The starting design was an 83-residue helical minibinder that laid its second and third helices against a DUF2087 domain-containing protein from Streptomyces. Every structure and outcome described here comes from computation, and no affinity was measured.

Target sequence: MSAHVWVGVMYRTQPPVPHELRGFLQDGRLLRLPAKYGKQLLVLDYLARAAFEPDRIYDEPAVNDILRGWCERGQTDHAAVRRALVEAAQLRRDPVQGWYWRAED

Starting binder: SVLDRQIERFRRYLKGDDEISPDDFDDRMDGAFRTLDKLRAEVAARGGDASAARELDKKDAALLKLHDKYYDRYEAALRRASQ

Co-folded model of the target and the binder:
Amino acid sequence: MSAHVWVGVMYRTQPPVPHELRGFLQDGRLLRLPAKYGKQLLVLDYLARAAFEPDRIYDEPAVNDILRGWCERGQTDHAAVRRALVEAAQLRRDPVQGWYWRAED
Amino acid sequence: SVLDRQIERFRRYLKGDDEISPDDFDDRMDGAFRTLDKLRAEVAARGGDASAARELDKKDAALLKLHDKYYDRYEAALRRASQ
Repeated sequence: MSAHVWVGVMYRTQPPVPHELRGFLQDGRLLRLPAKYGKQLLVLDYLARAAFEPDRIYDEPAVNDILRGWCERGQTDHAAVRRALVEAAQLRRDPVQGWYWRAED
Repeated sequence: SVLDRQIERFRRYLKGDDEISPDDFDDRMDGAFRTLDKLRAEVAARGGDASAARELDKKDAALLKLHDKYYDRYEAALRRASQ
């Protein structure tokens, strides 16, 4: 059970979308964040795993480019999503270097 | 069927018959998608009847449209309240 995401060639397989997230995540896009915080955390966990490679450092422009792709034609602002990922501890940030990385599983 | 009744209930919410919170709507959608997953597994276990699978795909699409319509309306209402 694999799905490709994004316009363009993606060599990385996306995990299946759990049924409770089906209305928020479709075709490699984040359509909207759930209203309930607990479900929002599930969406953010999925997004971090699907959008970012483990063991890789990103600068903010790279994170923004990735999240803009996910938020394209959706109802959410990519910068708000980036802040939500950091707040939920799904992305870690070094504020001195301006680096981000995906949190450990 | 259970799934058909769930879909009909969602249509009634969208007609404005009753208010439903996003939390309650999400819980009911979770149940509907869970039922859909179960039905797909049953079709697969019986040899993967293509006609039955196509019917489930149509219901999947119907649920996603209802989800989008609900959230579009909810978000528009939030925008009006914030003005």

On the binder's helix 2, F33 rested against target H19 and R22, while D23, D26 and D30 faced target K36 and K39. On helix 3, H67 and Y71 covered the target loop around F24, and D68, D72 and E75 formed salt bridges with target R32. Each step mutated the incumbent, the best binder so far, and was judged against it.

Step 1 was D26L/D72A. D26 had lain against target K39, and D72 had paired with target R32. The short version: much worse predicted binding. No reliable pose emerged. Both mutations removed a carboxylate facing a positive side chain, so lost charge complementarity was a plausible cause.

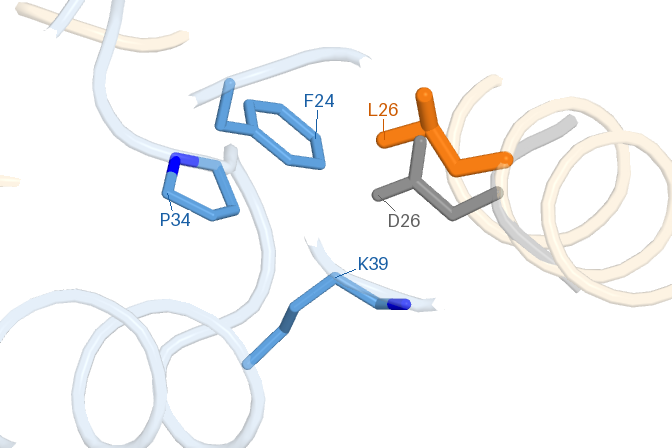
D26L overlaid on the earlier pose near target F24, P34 and K39, with the old side chain gray, the new one orange and target residues blue. Each close-up shows one of several predicted models, with close polar atoms joined by dashes; some don't hold up in repeat predictions, and the text doesn't count them.

Step 2 tried L64Q/Y71D, where L64 had touched target R22 and Q26, and Y71 target F24 and R32. This pair sharply worsened predicted binding, leaving the binder's placement uncertain. Smaller or more polar side chains probably covered the loop poorly: aspartate could attract an arginine, but could not replace a ring against a phenylalanine.

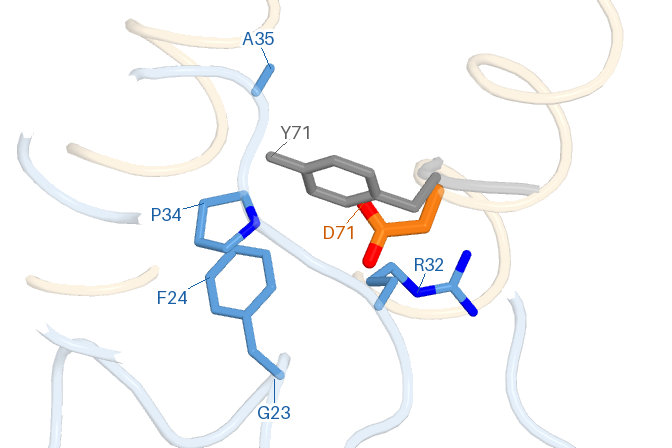
Y71D overlaid on the earlier pose near target F24, R32 and P34.

Step 3 combined R34K/K38R/D68Q. R34 had contacted target H19, K38 had no steady partner, and D68 had paired with target R32. When these were applied, predicted binding fell steeply and no dependable pose remained. Two swaps conserved charge and one removed a salt bridge, but their effects could not be separated.

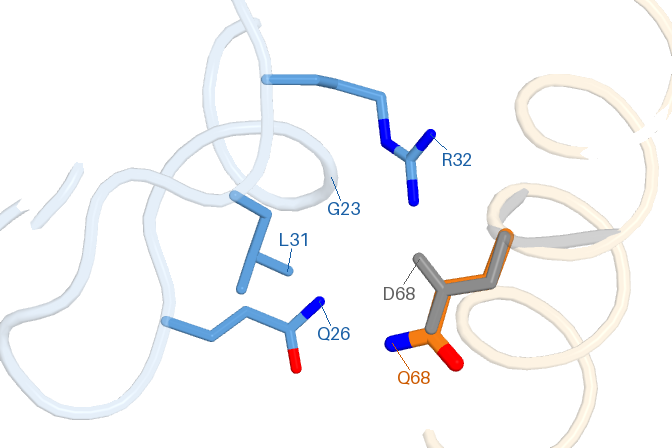
D68Q overlaid on the earlier pose near target G23, L31 and R32.

Step 4 made F33I/D60E/H67F. F33 had leaned on target H19 and R22, D60 had bridged to target R22, and H67 had covered target G23 and F24. In brief, binding was predicted to be far worse, with no trustworthy pose. One suspect was isoleucine, whose branched side chain lacks the flat face that histidine and arginine often stack against.

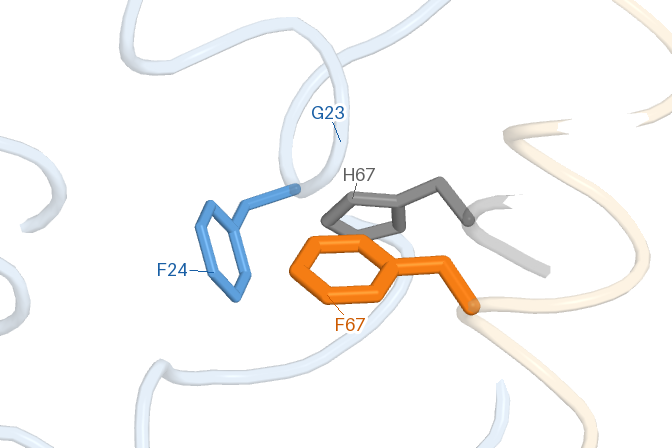
H67F beside target G23 and F24.

Step 5 introduced D23N/Y74E, at residues touching target K36 and A35 respectively. The pair greatly weakened modelled binding, and the complex could not be placed with confidence. Losing a negative charge near lysine, or a ring over alanine, might have been responsible.

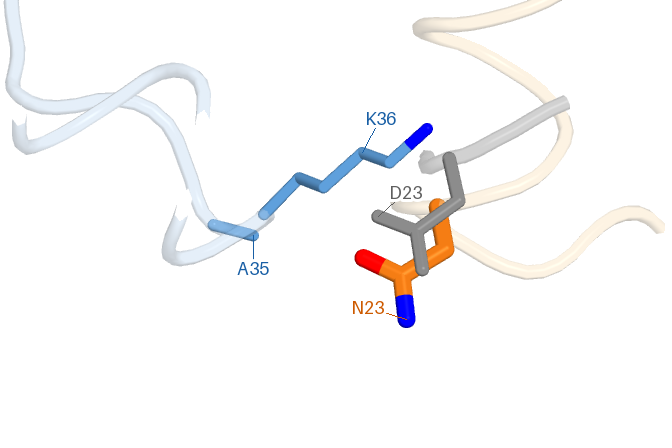
D23N beside target A35 and K36.

Step 6 was F33W/R54A/D68Q. F33 had sat on target H19 and R22, R54 had no steady target contact, and D68 had bridged to target R32. With these applied, predicted binding went up, and the variant became the incumbent.

W33 kept both of phenylalanine's partners and also reached target G23. A54 made no steady contact, and Q68 only grazed target L31 and R32. Target R22 traded its salt bridge from binder D60 to binder D37, binder Y71 gained a hydrogen bond to the backbone of target A35, and binder D26 left target K39. The larger indole plausibly filled the space that glycine leaves open, although no variant isolated its contribution.

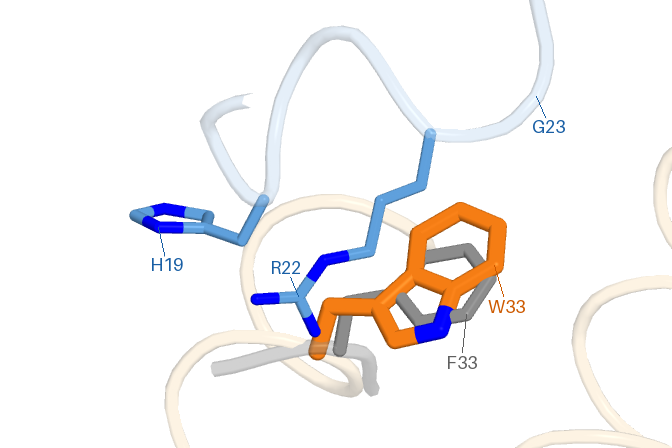
F33W beside target H19, R22 and G23.

Step 7 tried L64T/H67N/E75Y. L64 had touched target Q26, H67 target G23 and F24, and E75 had paired with target R32. The verdict was much poorer computed binding, without a credible pose. Shrinking two loop-facing side chains may have left a gap, and tyrosine could not supply glutamate's charge.

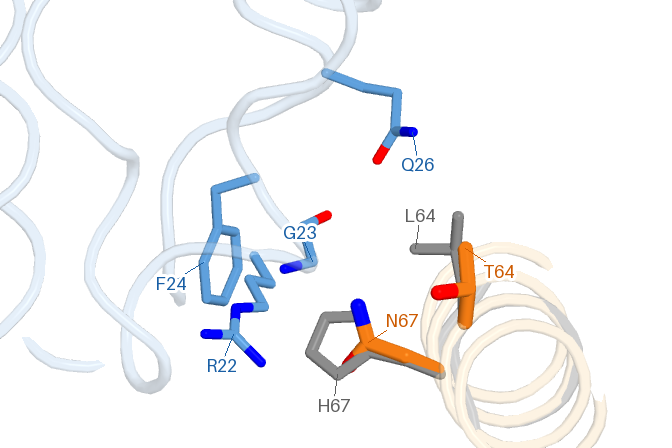
H67N and L64T overlaid on the earlier pose near target G23, F24 and Q26.

Step 8 combined W33N/H67F/Q68G. W33 had spanned target H19, R22 and G23, H67 had covered target G23 and F24, and Q68 had brushed target L31 and R32. This set severely worsened predicted binding and gave no settled pose. Asparagine offered little of tryptophan's surface, and glycine may have loosened helix 3.

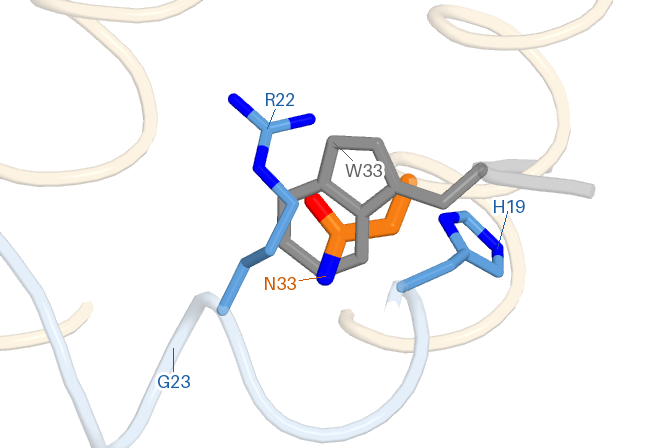
W33N beside target H19, R22 and G23.

Step 9 made P22F/L64R/Y71H. Binder P22 had touched target A35, and L64 target Q26. Y71 had rested on target F24 and R32 while hydrogen bonding to the target A35 backbone. Once these were applied, modelled binding dropped sharply and the pose became unreliable. Arginine brought positive charge toward an already basic surface, and histidine lacked tyrosine's reach, so either could have contributed.

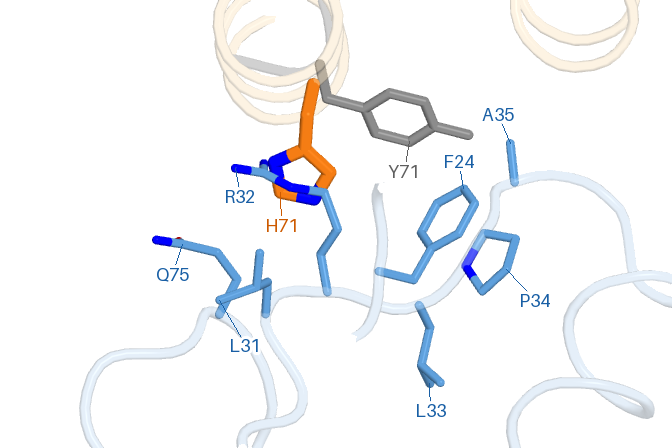
Y71H overlaid on the earlier pose near target F24, R32, P34 and A35.

Step 10 paired W33Y/H67M, replacing the rings over target H19, R22 and G23 and over target G23 and F24. The short version: predicted binding was far weaker. No convincing pose was found. Tyrosine is narrower than tryptophan and adds a hydroxyl to accommodate, while methionine gives up a rigid, flat face. Either might have spoiled the fit.

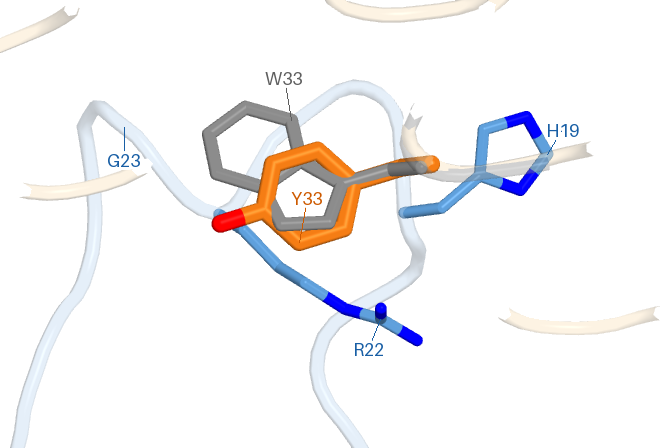
W33Y overlaid on the earlier pose near target H19, R22 and G23.

Step 11 was D23E/W33N/D37Q. D23 had touched target K36, W33 target H19, R22 and G23, and D37 had bridged to target R22. This combination greatly reduced predicted binding, leaving no firm placement. Target R22 stood to lose both its aromatic cover and its countercharge, which may explain the result.

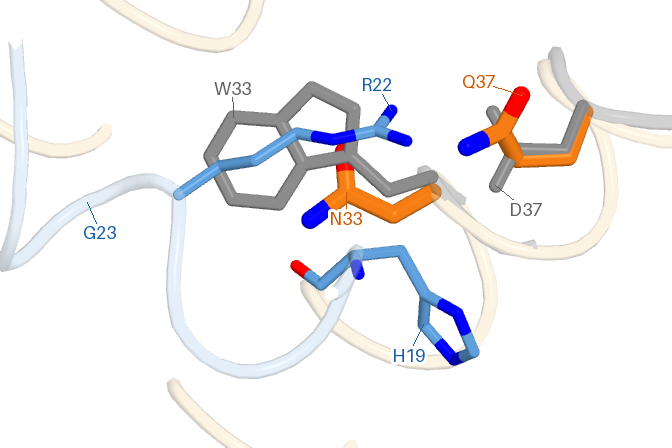
W33N and D37Q overlaid on the earlier pose near target H19, R22 and G23.

Step 12 tried K15R/R34K. K15, on helix 1, had no steady target contact, and R34 had rested on target H19. With both applied, predicted binding rose, and they were carried forward. K34 still touched target H19 and R15 stayed out of contact, so the contacts did not explain the gain.

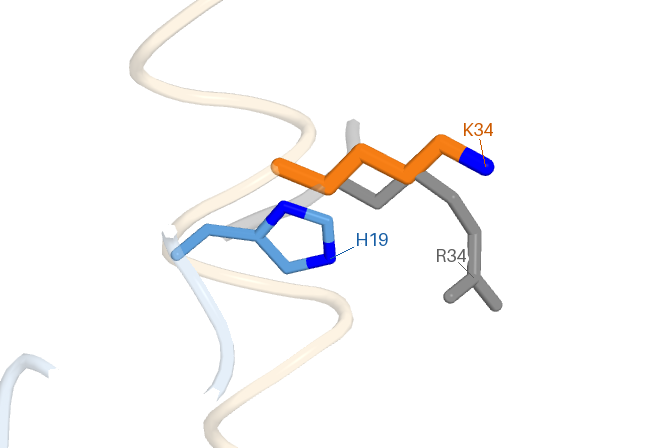
R34K beside target H19.

Step 13 combined M29F/K38R/E55K, at positions with no steady target contact. In short, binding was predicted to be better, and this became the incumbent.

The new side chains made no steady target contact either, but others shifted. Binder D26 left target F24 and gained packing and a salt bridge with target K36. Binder D23 exchanged its packing on that lysine for a backbone hydrogen bond, and binder P22 left target A35. The mutations may have acted indirectly, by altering how helix 2 sat. All the mutations from step 3 were now in the incumbent, suggesting that their effects depended on the surrounding sequence.

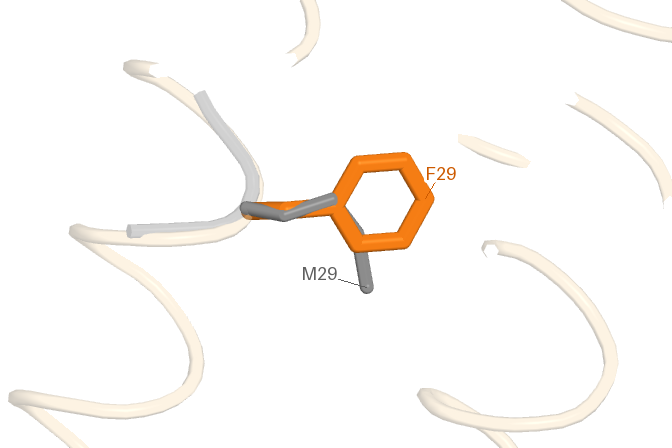
M29F, with no target residue close enough to be drawn.

Step 14 made R40Y/R79K. R40 had stood near the like charge of target R22, and R79 had touched target A35. The pair worsened predicted binding drastically, with no dependable pose. Relieving an apparent repulsion might have been expected to help, and the old contacts offered no clear reason for the loss.

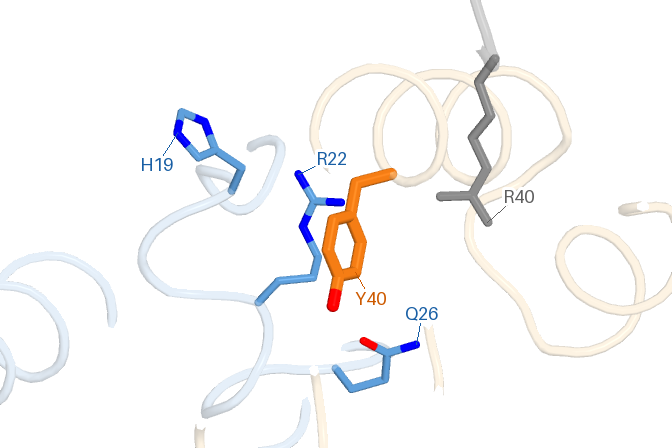
R40Y overlaid on the earlier pose near target H19, R22 and Q26.

Step 15 introduced D23E/D30E/Q68L. D23 had made a backbone hydrogen bond with target K36, and D30 had touched target E20 and bridged to target K39. By now Q68 was hydrogen bonding to target R32 and the target G23 backbone. When these were applied, predicted binding plunged and the pose was uncertain. Leucine could make neither of glutamine's bonds, and a longer acid at position 30 may have crowded target E20.

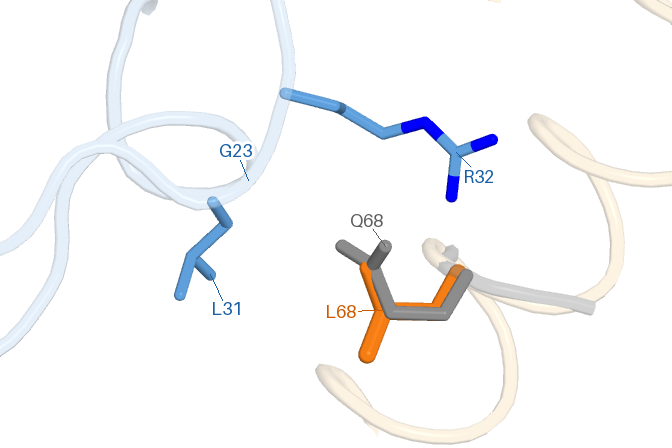
Q68L overlaid on the earlier pose near target G23, L31 and R32.

Step 16 paired H67F/S82A. H67 had covered target G23 and F24, and S82 had touched target K36. The short version: no real change in predicted binding, so the incumbent stayed.

F67 kept histidine's partners, while A82 had no steady contact. Binder Y71 regained its hydrogen bond to the target A35 backbone, and binder D23 lost its bond to target K36. Either ring apparently served at position 67, hinting that the accompanying mutations drove the losses in steps 4 and 8.

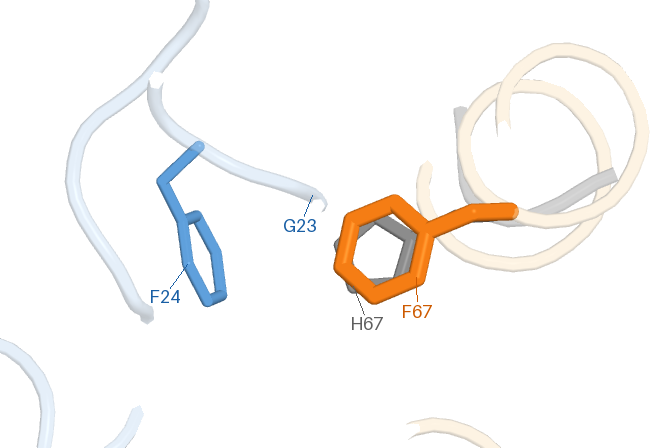
H67F beside target G23 and F24.

Step 17 was D30E/W33Y/E75D. D30 had contacted target E20 and K39, W33 target H19, R22 and G23, and E75 only skimmed target R32 and A35. The trio left modelled binding far worse, without a reliable pose. Charges were conserved, so shape was the likelier problem. D30E and W33Y had each appeared in an earlier loss, though neither was tested alone.

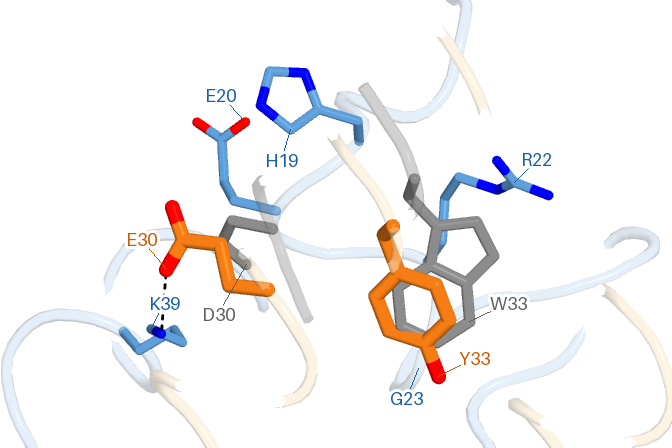
D30E and W33Y beside target H19, E20, R22, G23 and K39.

Step 18 tried Q68R/R79P. Q68 had hydrogen bonded to target G23 and R32, and R79 had lain against target A35. With these in place, predicted binding fell heavily and no secure pose emerged. The new arginine may have repelled target R32, and proline may have disrupted the end of helix 3.

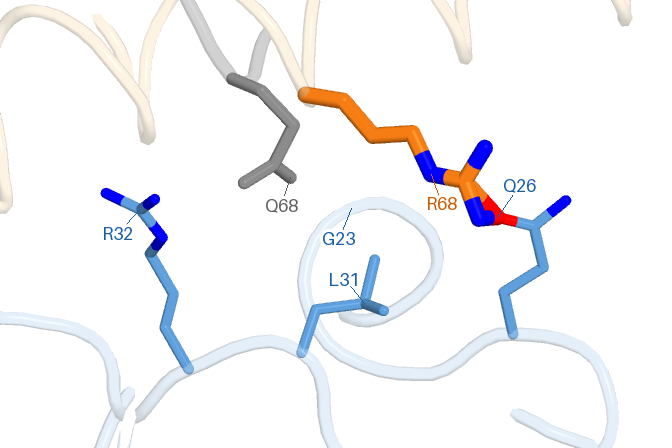
Q68R beside target G23, L31 and R32.

Step 19 made K34H/L78Y. K34 had rested on target H19, and L78 had grazed target A35 and K36. In brief, computed binding was worse. H34 still touched target H19, and Y78 merely brushed target A35. Binder Y71 recovered its hydrogen bond to the target A35 backbone, but binder R79 lost contact with that alanine and binder D26 with target K39. The bulkier tyrosine may have displaced its neighbor without adding useful packing.

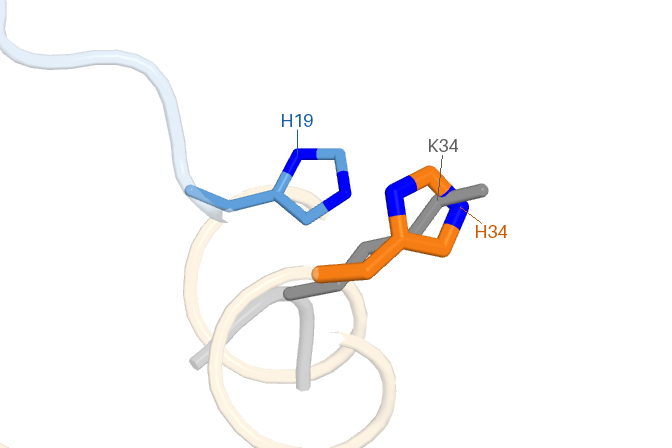
K34H beside target H19.

The best design was therefore the one from step 13, carrying K15R/M29F/F33W/R34K/K38R/R54A/E55K/D68Q. It had a confidently modelled interface and was predicted to bind far better than the start.

Final binder: SVLDRQIERFRRYLRGDDEISPDDFDDRFDGAWKTLDRLRAEVAARGGDASAAAKLDKKDAALLKLHQKYYDRYEAALRRASQ

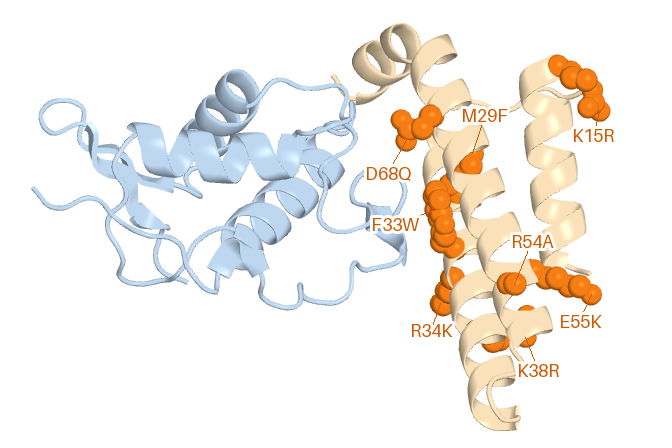
The whole final complex, with the target pale blue, the binder pale orange and side chains that differ from the start as orange spheres.

For this target, the predictions favored rings over its exposed patches, with acids meeting the basic residues around them. On binder helix 2, that meant tryptophan at 33 across target H19, R22 and G23, and lysine at 34 beside target H19. Aspartates at 26, 30 and 37 paired with target K36, K39 and R22 respectively, with another at 23 beside target K36. On helix 3, they favored leucine at 64, histidine or phenylalanine at 67, and tyrosine at 71 to cover the target loop around F24. Glutamine at 68 and aspartate at 72 engaged target R32.

The predictions disfavored variants that shrank the side chains at binder positions 33, 64 or 71, neutralized or lengthened those aspartates, put arginine at 64 or 68, or placed glycine or proline in helix 3. Because mutations always came in groups, these preferences remained inferences about any single position.